The target was a KTSC domain-containing protein from Hyphomicrobiales.

Target sequence: MHMKPVKSSMISQVGYDAAKKVLHVHFPSGAQYEYHEVEPETHLALISAKSIGQHFIKHVRGVFKHRQIEATK

Starting nanobody, numbered sequentially along the chain: QVQLVESGGGLVQAGGSLRLSCAASGITVSNYWMAWYRQDPGKQRALVARIYRSGGTHYDDSVKGRFTISRDNAKNTVHLQMNSLKPEDTAVYYCNAEDVSTGTEYWGQGTQVTVSS

In silico complex, binder last:
Amino acid sequence: MHMKPVKSSMISQVGYDAAKKVLHVHFPSGAQYEYHEVEPETHLALISAKSIGQHFIKHVRGVFKHRQIEATK
Amino acid sequence: QVQLVESGGGLVQAGGSLRLSCAASGITVSNYWMAWYRQDPGKQRALVARIYRSGGTHYDDSVKGRFTISRDNAKNTVHLQMNSLKPEDTAVYYCNAEDVSTGTEYWGQGTQVTVSS
């Protein structure tokens, strides 16, 4: 799974593991989160959105179980 | 003109079941992200369940195993089967349709679900 930069002031990079249905999100602050049980259609909608940050707030944050991965090194 | 009309709410004892229906007109439900939201007094609407265009589903953890969202394309309706109801499930339930390409949303007027202990 490879992280890719996105054009958003809210999130910096997005990656998706389709086999595990895990969405990885990196923030400009250095924070890193996994979102679980994310359908492929949700990942595609996020990366194709006119506003990736607004789509993330509306359809990902607070919707899916999440886990913070290691704090910024 | 898009219209979403919820029905099937009501008063039920804890442990009971209700089936909510959302009849859509002006859209084809299989082309939209269809969802049920709930609203508690003084709070923002919270996602309960969603059915994607692919037929994949998502449930809030508090309802997994108890609620089932489904879609009937022939009748252009979406349902929420609510089993093993608890008093904390009491809320107004709203049907939502979202055009994911534009972000446009449509909402029903809501149906009250009340679960007595």
């Amino acid at each position: 799974m490879h992280m890719k930069p996105v054009k958003s002031s809210m999130i910096s990079q997005v990656g998706y593991d389709a086999a595990k249905k895990v969405l990885h999100v990196h923030f400009p602050s250095g924070a890193q989160y996994e979102y679980h049980e994310v359908e492929p259609e949700t990942h595609l909608a996020l990366i194709s959105a006119k506003s990736i940050g607004q789509h993330f707030i509306k359809h990902v944050r607070g919707v899916f179980k999440h886990r913070q991965i290691e704090a910024t090194k | 003109q898009v219209q979403l009309v919820e029905s099937g709410g009501g008063l039920v004892q804890a442990g009971g079941s209700l089936r909510l229906s959302c009849a859509a007109s002006g859209i084809t439900v299989s082309n939209y992200w269809m969802a049920w939201y709930r609203q508690d007094p003084g709070k923002q609407r919270a996602l309960v369940a969603r059915i994607y265009r692919s037929g994949g589903t998502h449930y809030d953890d508090s309802v997994k195993g108890r609620f089932t969202i489904s879609r009937d394309n022939a009748k252009n309706t979406v349902h929420l089967q609510m089993n093993s109801l608890k008093p904390e499930d009491t809320a107004v339930y709203y049907c939502n349709a979202e055009d994911v390409s534009t972000g446009t949303e449509y909402w029903g007027q809501g149906t009250q679900v009340t679960v007595s202990s």

All structures and binding effects described here were computed, not measured.

## Design 1

Predicted binding by the R53F/E98I/E105D variant trailed far behind that of the starting nanobody, which remained the current lead. In the lead, binder R53 formed a salt bridge with target E41, while E98 and E105 in CDR3 paired with target K58. The variant removed the charges at 53 and 98 and shortened the acid at 105. It could not be placed reliably on the target, and no single edit could be blamed.

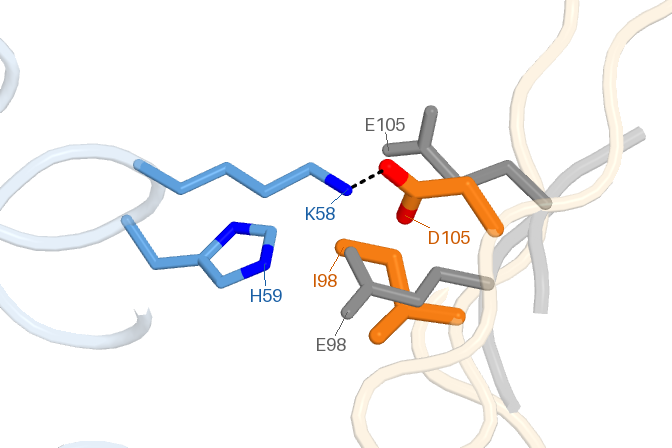
E98I and E105D near target K58 and H59, with old side chains in gray, new ones in orange and target residues in blue. Throughout, dashed lines are the polar contacts of just the one model drawn; the text counts only contacts that most of the models share.

## Design 2

Per the model, E98V/G103S/E105D probably enhanced recognition of the target, and this variant became the current lead. CDR3 gave up its salt bridges to target K58. Instead, V98 packed against target H59, and S103 hydrogen-bonded to target H55 and, through its backbone, to K58 and H59. Binder Y52 and H58 also gained hydrogen bonds to target E39. Close packing and neutral hydrogen bonds may have suited this helix better than exposed ion pairs, although the edits were not separated.

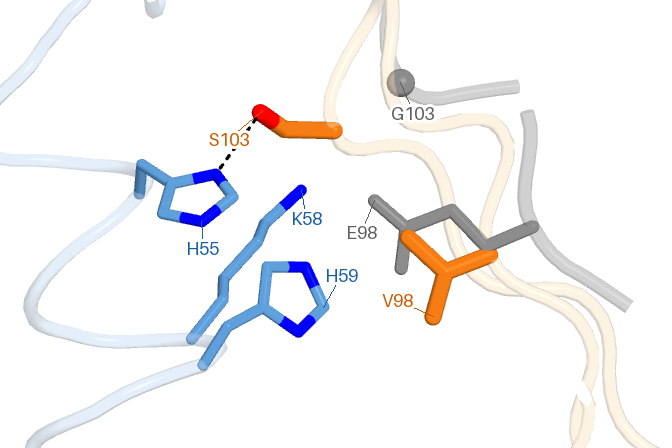
G103S and E98V beside target H55, K58 and H59.

## Design 3

Computed binding strength for the Y52I/S54R/T57Y variant was far lower than for the current lead, and no dependable pose emerged. In CDR2, Y52 had hydrogen-bonded to target E39 and T42, S54 had bonded to target E41, and T57 had only grazed E39. Losing the hydroxyls at 52 and 54 plausibly outweighed any attraction between the new arginine and the target's glutamates.

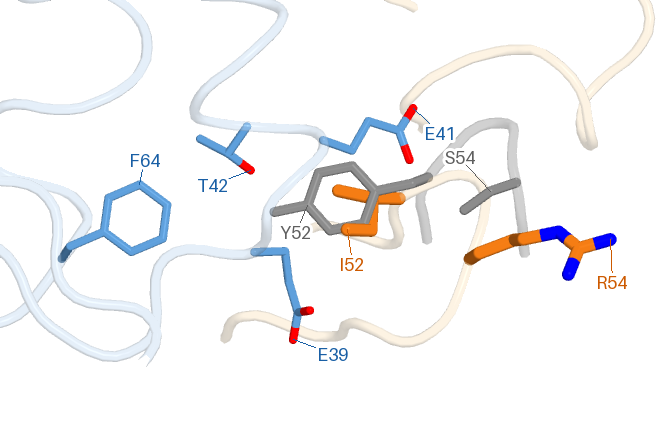
Y52I and S54R with target E39, E41, T42 and F64.

## Design 4

For S103V, the predicted result was much poorer binding. The serine had hydrogen-bonded to target H55 while its backbone engaged K58 and H59, and the variant had no well-defined pose. Valine lacks the hydroxyl, and its branched side chain may have crowded a backbone lying close to the target helix.

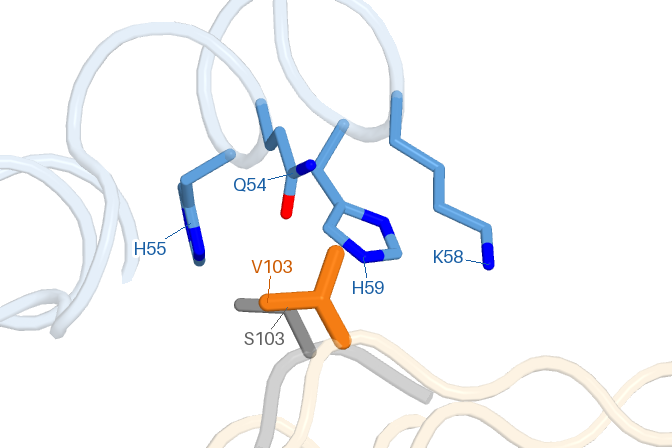
S103V next to target Q54, H55, K58 and H59.

## Design 5

Introduced into the current lead, Y52R/R53G was predicted to loosen binding severely, leaving the binding mode unresolved. The edits removed both the tyrosine that lay against target E39 and E41 and the arginine that paired with E41. Moving the positive charge along CDR2 apparently could not replace the ring, and glycine may have made the loop more flexible.

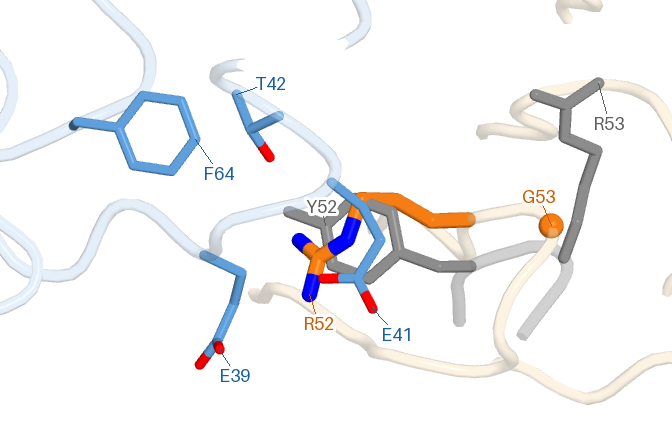
Y52R and R53G with target E39, E41, T42 and F64.

## Design 6

The V100P substitution greatly reduced predicted affinity for the target. V100 in CDR3 had made a hydrophobic contact with target A45, and the variant found no convincing placement. Proline is also nonpolar, so its constrained backbone and missing amide hydrogen were the likelier cause, perhaps by reshaping the loop.

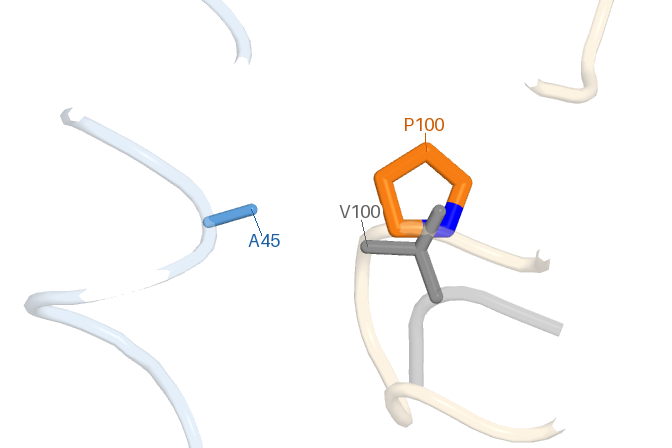
V100P opposite target A45.

## Design 7

Modelled binding by the Y52N/R53Y/T57R variant fell far short of that of the current lead, with no reliable complex. Asparagine can form hydrogen bonds but is probably too short to reproduce the reach of Y52 across target E39, E41 and T42. The salt bridge from binder R53 was removed as well, and an arginine near target E39 did not compensate.

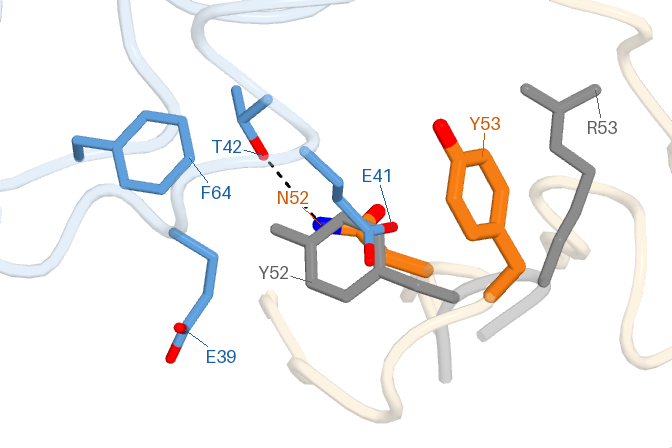
Y52N and R53Y with target E39, E41, T42 and F64.

## Design 8

According to the model, R53Y alone probably impaired recognition of the target. Y53 kept the backbone hydrogen bond to target E41 but packed against that residue in place of the salt bridge. Binder S103 also lost its backbone bond to target H59, suggesting that the large ring shifted how the nanobody sat.

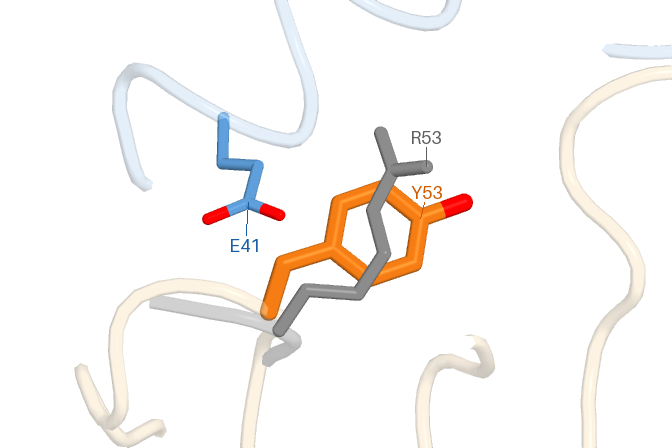
R53Y beside target E41.

## Design 9

Predicted binding strength for the W33V/Y59F/S101H variant was far below that of the current lead, and its pose was uncertain. W33 in CDR1 had hydrogen-bonded to target E41 and covered E41, T42, A45 and H55, a surface too broad for valine. Binder Y59 and S101 had merely brushed target E37 and K50, respectively, making the tryptophan the likeliest, though unproven, source of the loss.

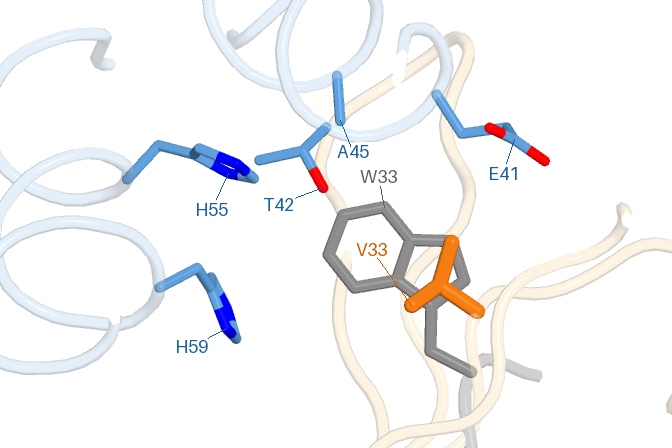
W33V facing target E41, T42, A45, H55 and H59.

## Design 10

The computed outcome for Y52F/H58N was much poorer binding, without a credible pose. Phenylalanine kept the ring at 52 but lacked the hydroxyl for bonding to target E39 and T42. Binder H58 had hydrogen-bonded to target E39 and the E37 backbone and rested against F64. Both edits thus probably weakened the network around E39.

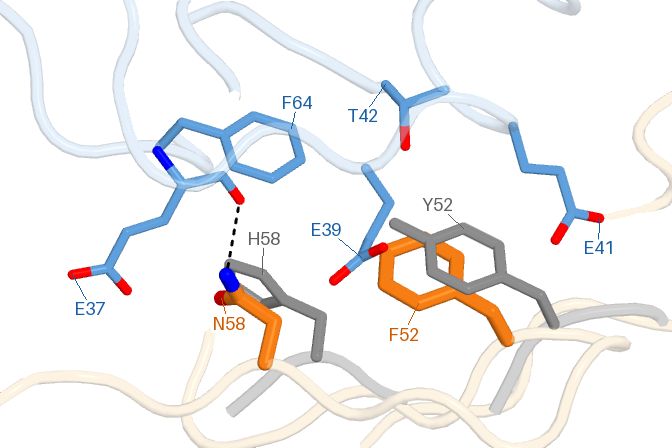
Y52F and H58N with target E37, E39, E41, T42 and F64.

## Design 11

Built into the current lead, S103N/D105N sharply loosened modelled binding, and the variant could not be positioned with confidence. D105 had only skimmed target K58 and H59, whereas S103 was hydrogen-bonded to that helix. Asparagine, although polar, may have been too large at 103, and neutralizing D105 may have removed some attraction to K58.

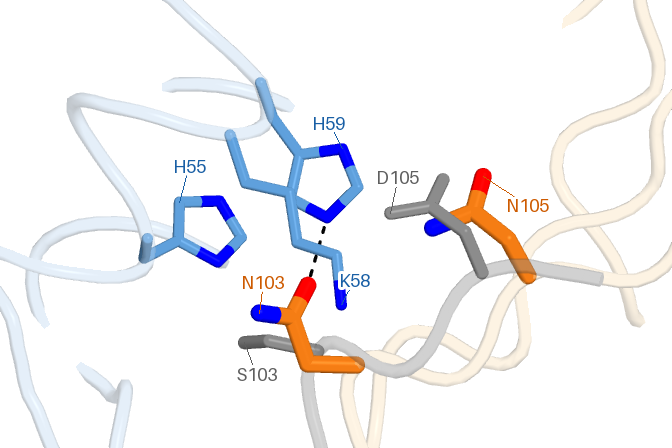
S103N and D105N near target H55, K58 and H59.

## Design 12

The N31T/R53H substitutions enhanced predicted affinity and were carried forward as the current lead. Position 31 in CDR1 made no lasting target contact before or after, and H53 made none either, so the salt bridge to target E41 was dispensable here. Binder D105 now packed against target H59, but hydrogen bonds from W33 to target E41 and from the S103 backbone to target K58 disappeared. These contacts did not readily explain the gain.

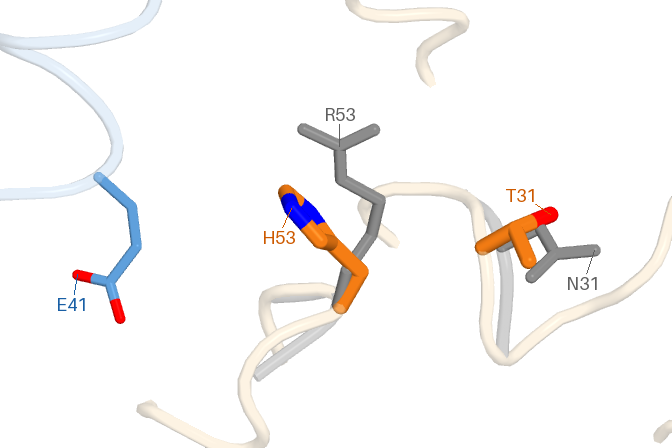
R53H and N31T, shown with target E41.

## Design 13

Predicted binding by the G56N variant surpassed that of the current lead, which it replaced. G56 in CDR2 had scarcely reached target E41, whereas N56 packed against it and formed a hydrogen bond. The amide probably supplied a well-placed donor to a carboxylate that had lost its bonds to binder positions 33 and 53.

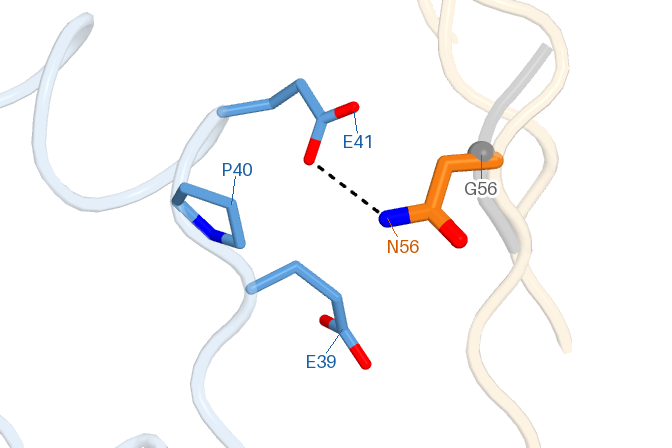
G56N beside target E39, P40 and E41.

## Design 14

Per the model, H58N probably impaired recognition severely, and no trustworthy pose was obtained. Even with Y52 intact, asparagine could not stand in for the binder's histidine. The imidazole appeared to matter because it combined hydrogen bonds to target E39 and the E37 backbone with a flat face against F64.

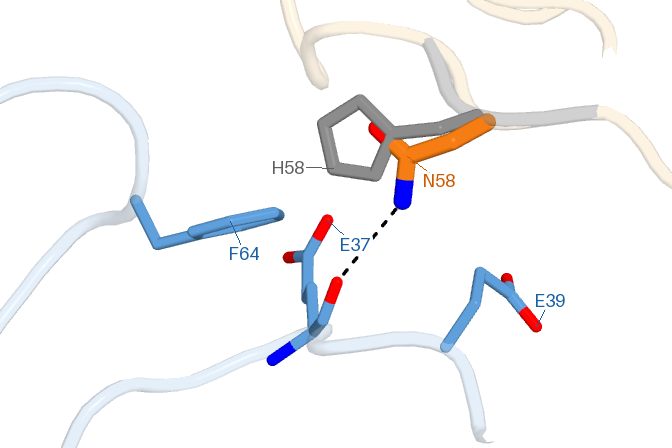
H58N with target E37, E39 and F64.

## Design 15

Computed binding strength for the Y52W variant was far lower than for the current lead, with no settled placement. Tryptophan is aromatic and can donate a hydrogen bond, but it is wider than tyrosine and holds its donor elsewhere. It probably could not bridge target E39 and T42 as the hydroxyl had.

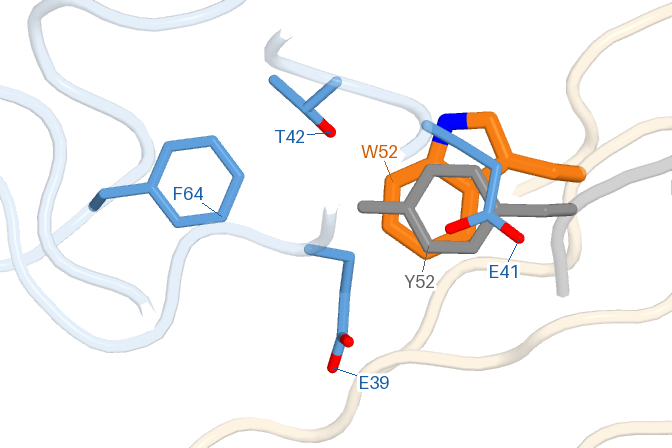
Y52W with target E39, E41, T42 and F64.

## Design 16

For S54W, the prediction was much poorer binding and an unresolved pose. The small serine had hydrogen-bonded to target E41. An indole would sacrifice that hydroxyl and probably crowd the start of the target helix.

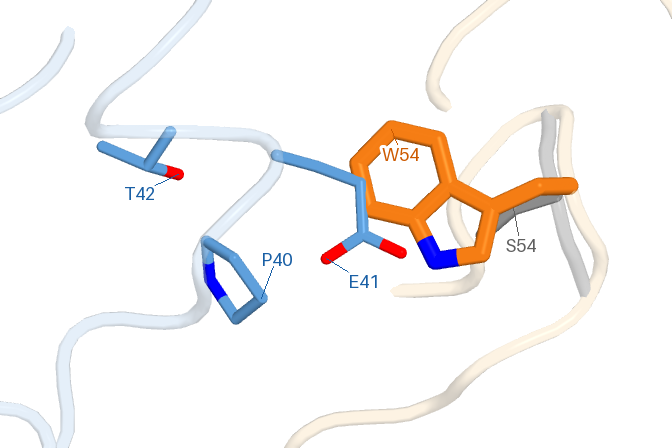
S54W overlaid on the earlier design's pose, with target P40, E41 and T42.

## Design 17

Placed in the current lead, R50H was predicted to loosen binding drastically, again with no reliable pose. Binder R50 in CDR2 had made only marginal contact with target T42, so direct contacts did not account for the loss. Its charge may have complemented the acidic surface, or it may have supported neighboring binder side chains.

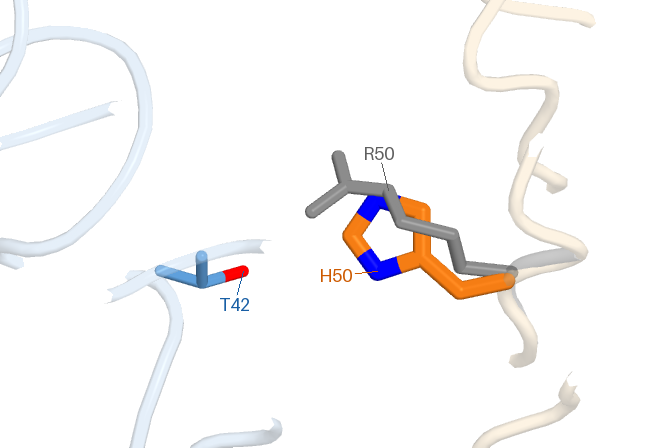
R50H overlaid on the earlier design's pose, with target T42.

## Overall best design

Design 13, carrying N31T/R53H/G56N/E98V/G103S/E105D, was the best overall. It was predicted to bind far better than the starting nanobody, with a confidently modelled interface.

Final sequence: QVQLVESGGGLVQAGGSLRLSCAASGITVSTYWMAWYRQDPGKQRALVARIYHSGNTHYDDSVKGRFTISRDNAKNTVHLQMNSLKPEDTAVYYCNAVDVSTSTDYWGQGTQVTVSS

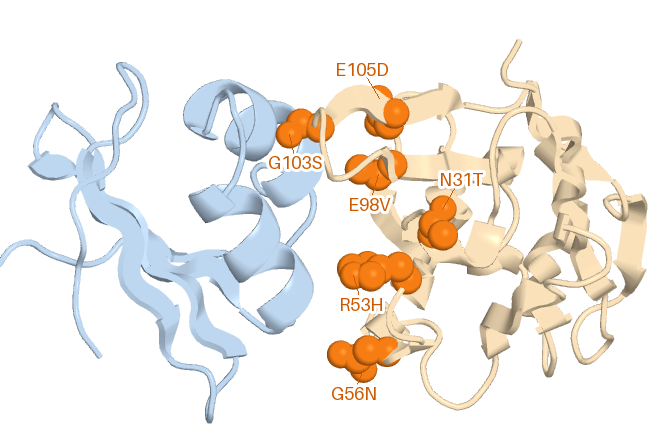
The final complex, with the target in pale blue, the binder in pale orange and side chains that differ from the start as orange spheres.

The predictions favored precisely placed hydrogen-bond donors against the target's E37, E39, E41 and T42: tyrosine at binder position 52, serine at 54, asparagine at 56 and histidine at 58, whose ring also met target F64. Nonpolar contact came from binder W33 and V100 on target A45, V98 on H59 and L47 on V63. A small serine at 103 suited target H55 and H59. Framework D61 and K64 kept salt bridges to target K65 and E37, although these were never varied.

Salt bridges to target E41 and K58 were not required, and adding arginines to CDR2 never helped in the combinations tried. The predictions argued against replacing binder R50, Y52 or H58, and against a large ring at 53 or 54, proline at 100, anything larger than serine at 103 and, less certainly, a smaller residue at 33.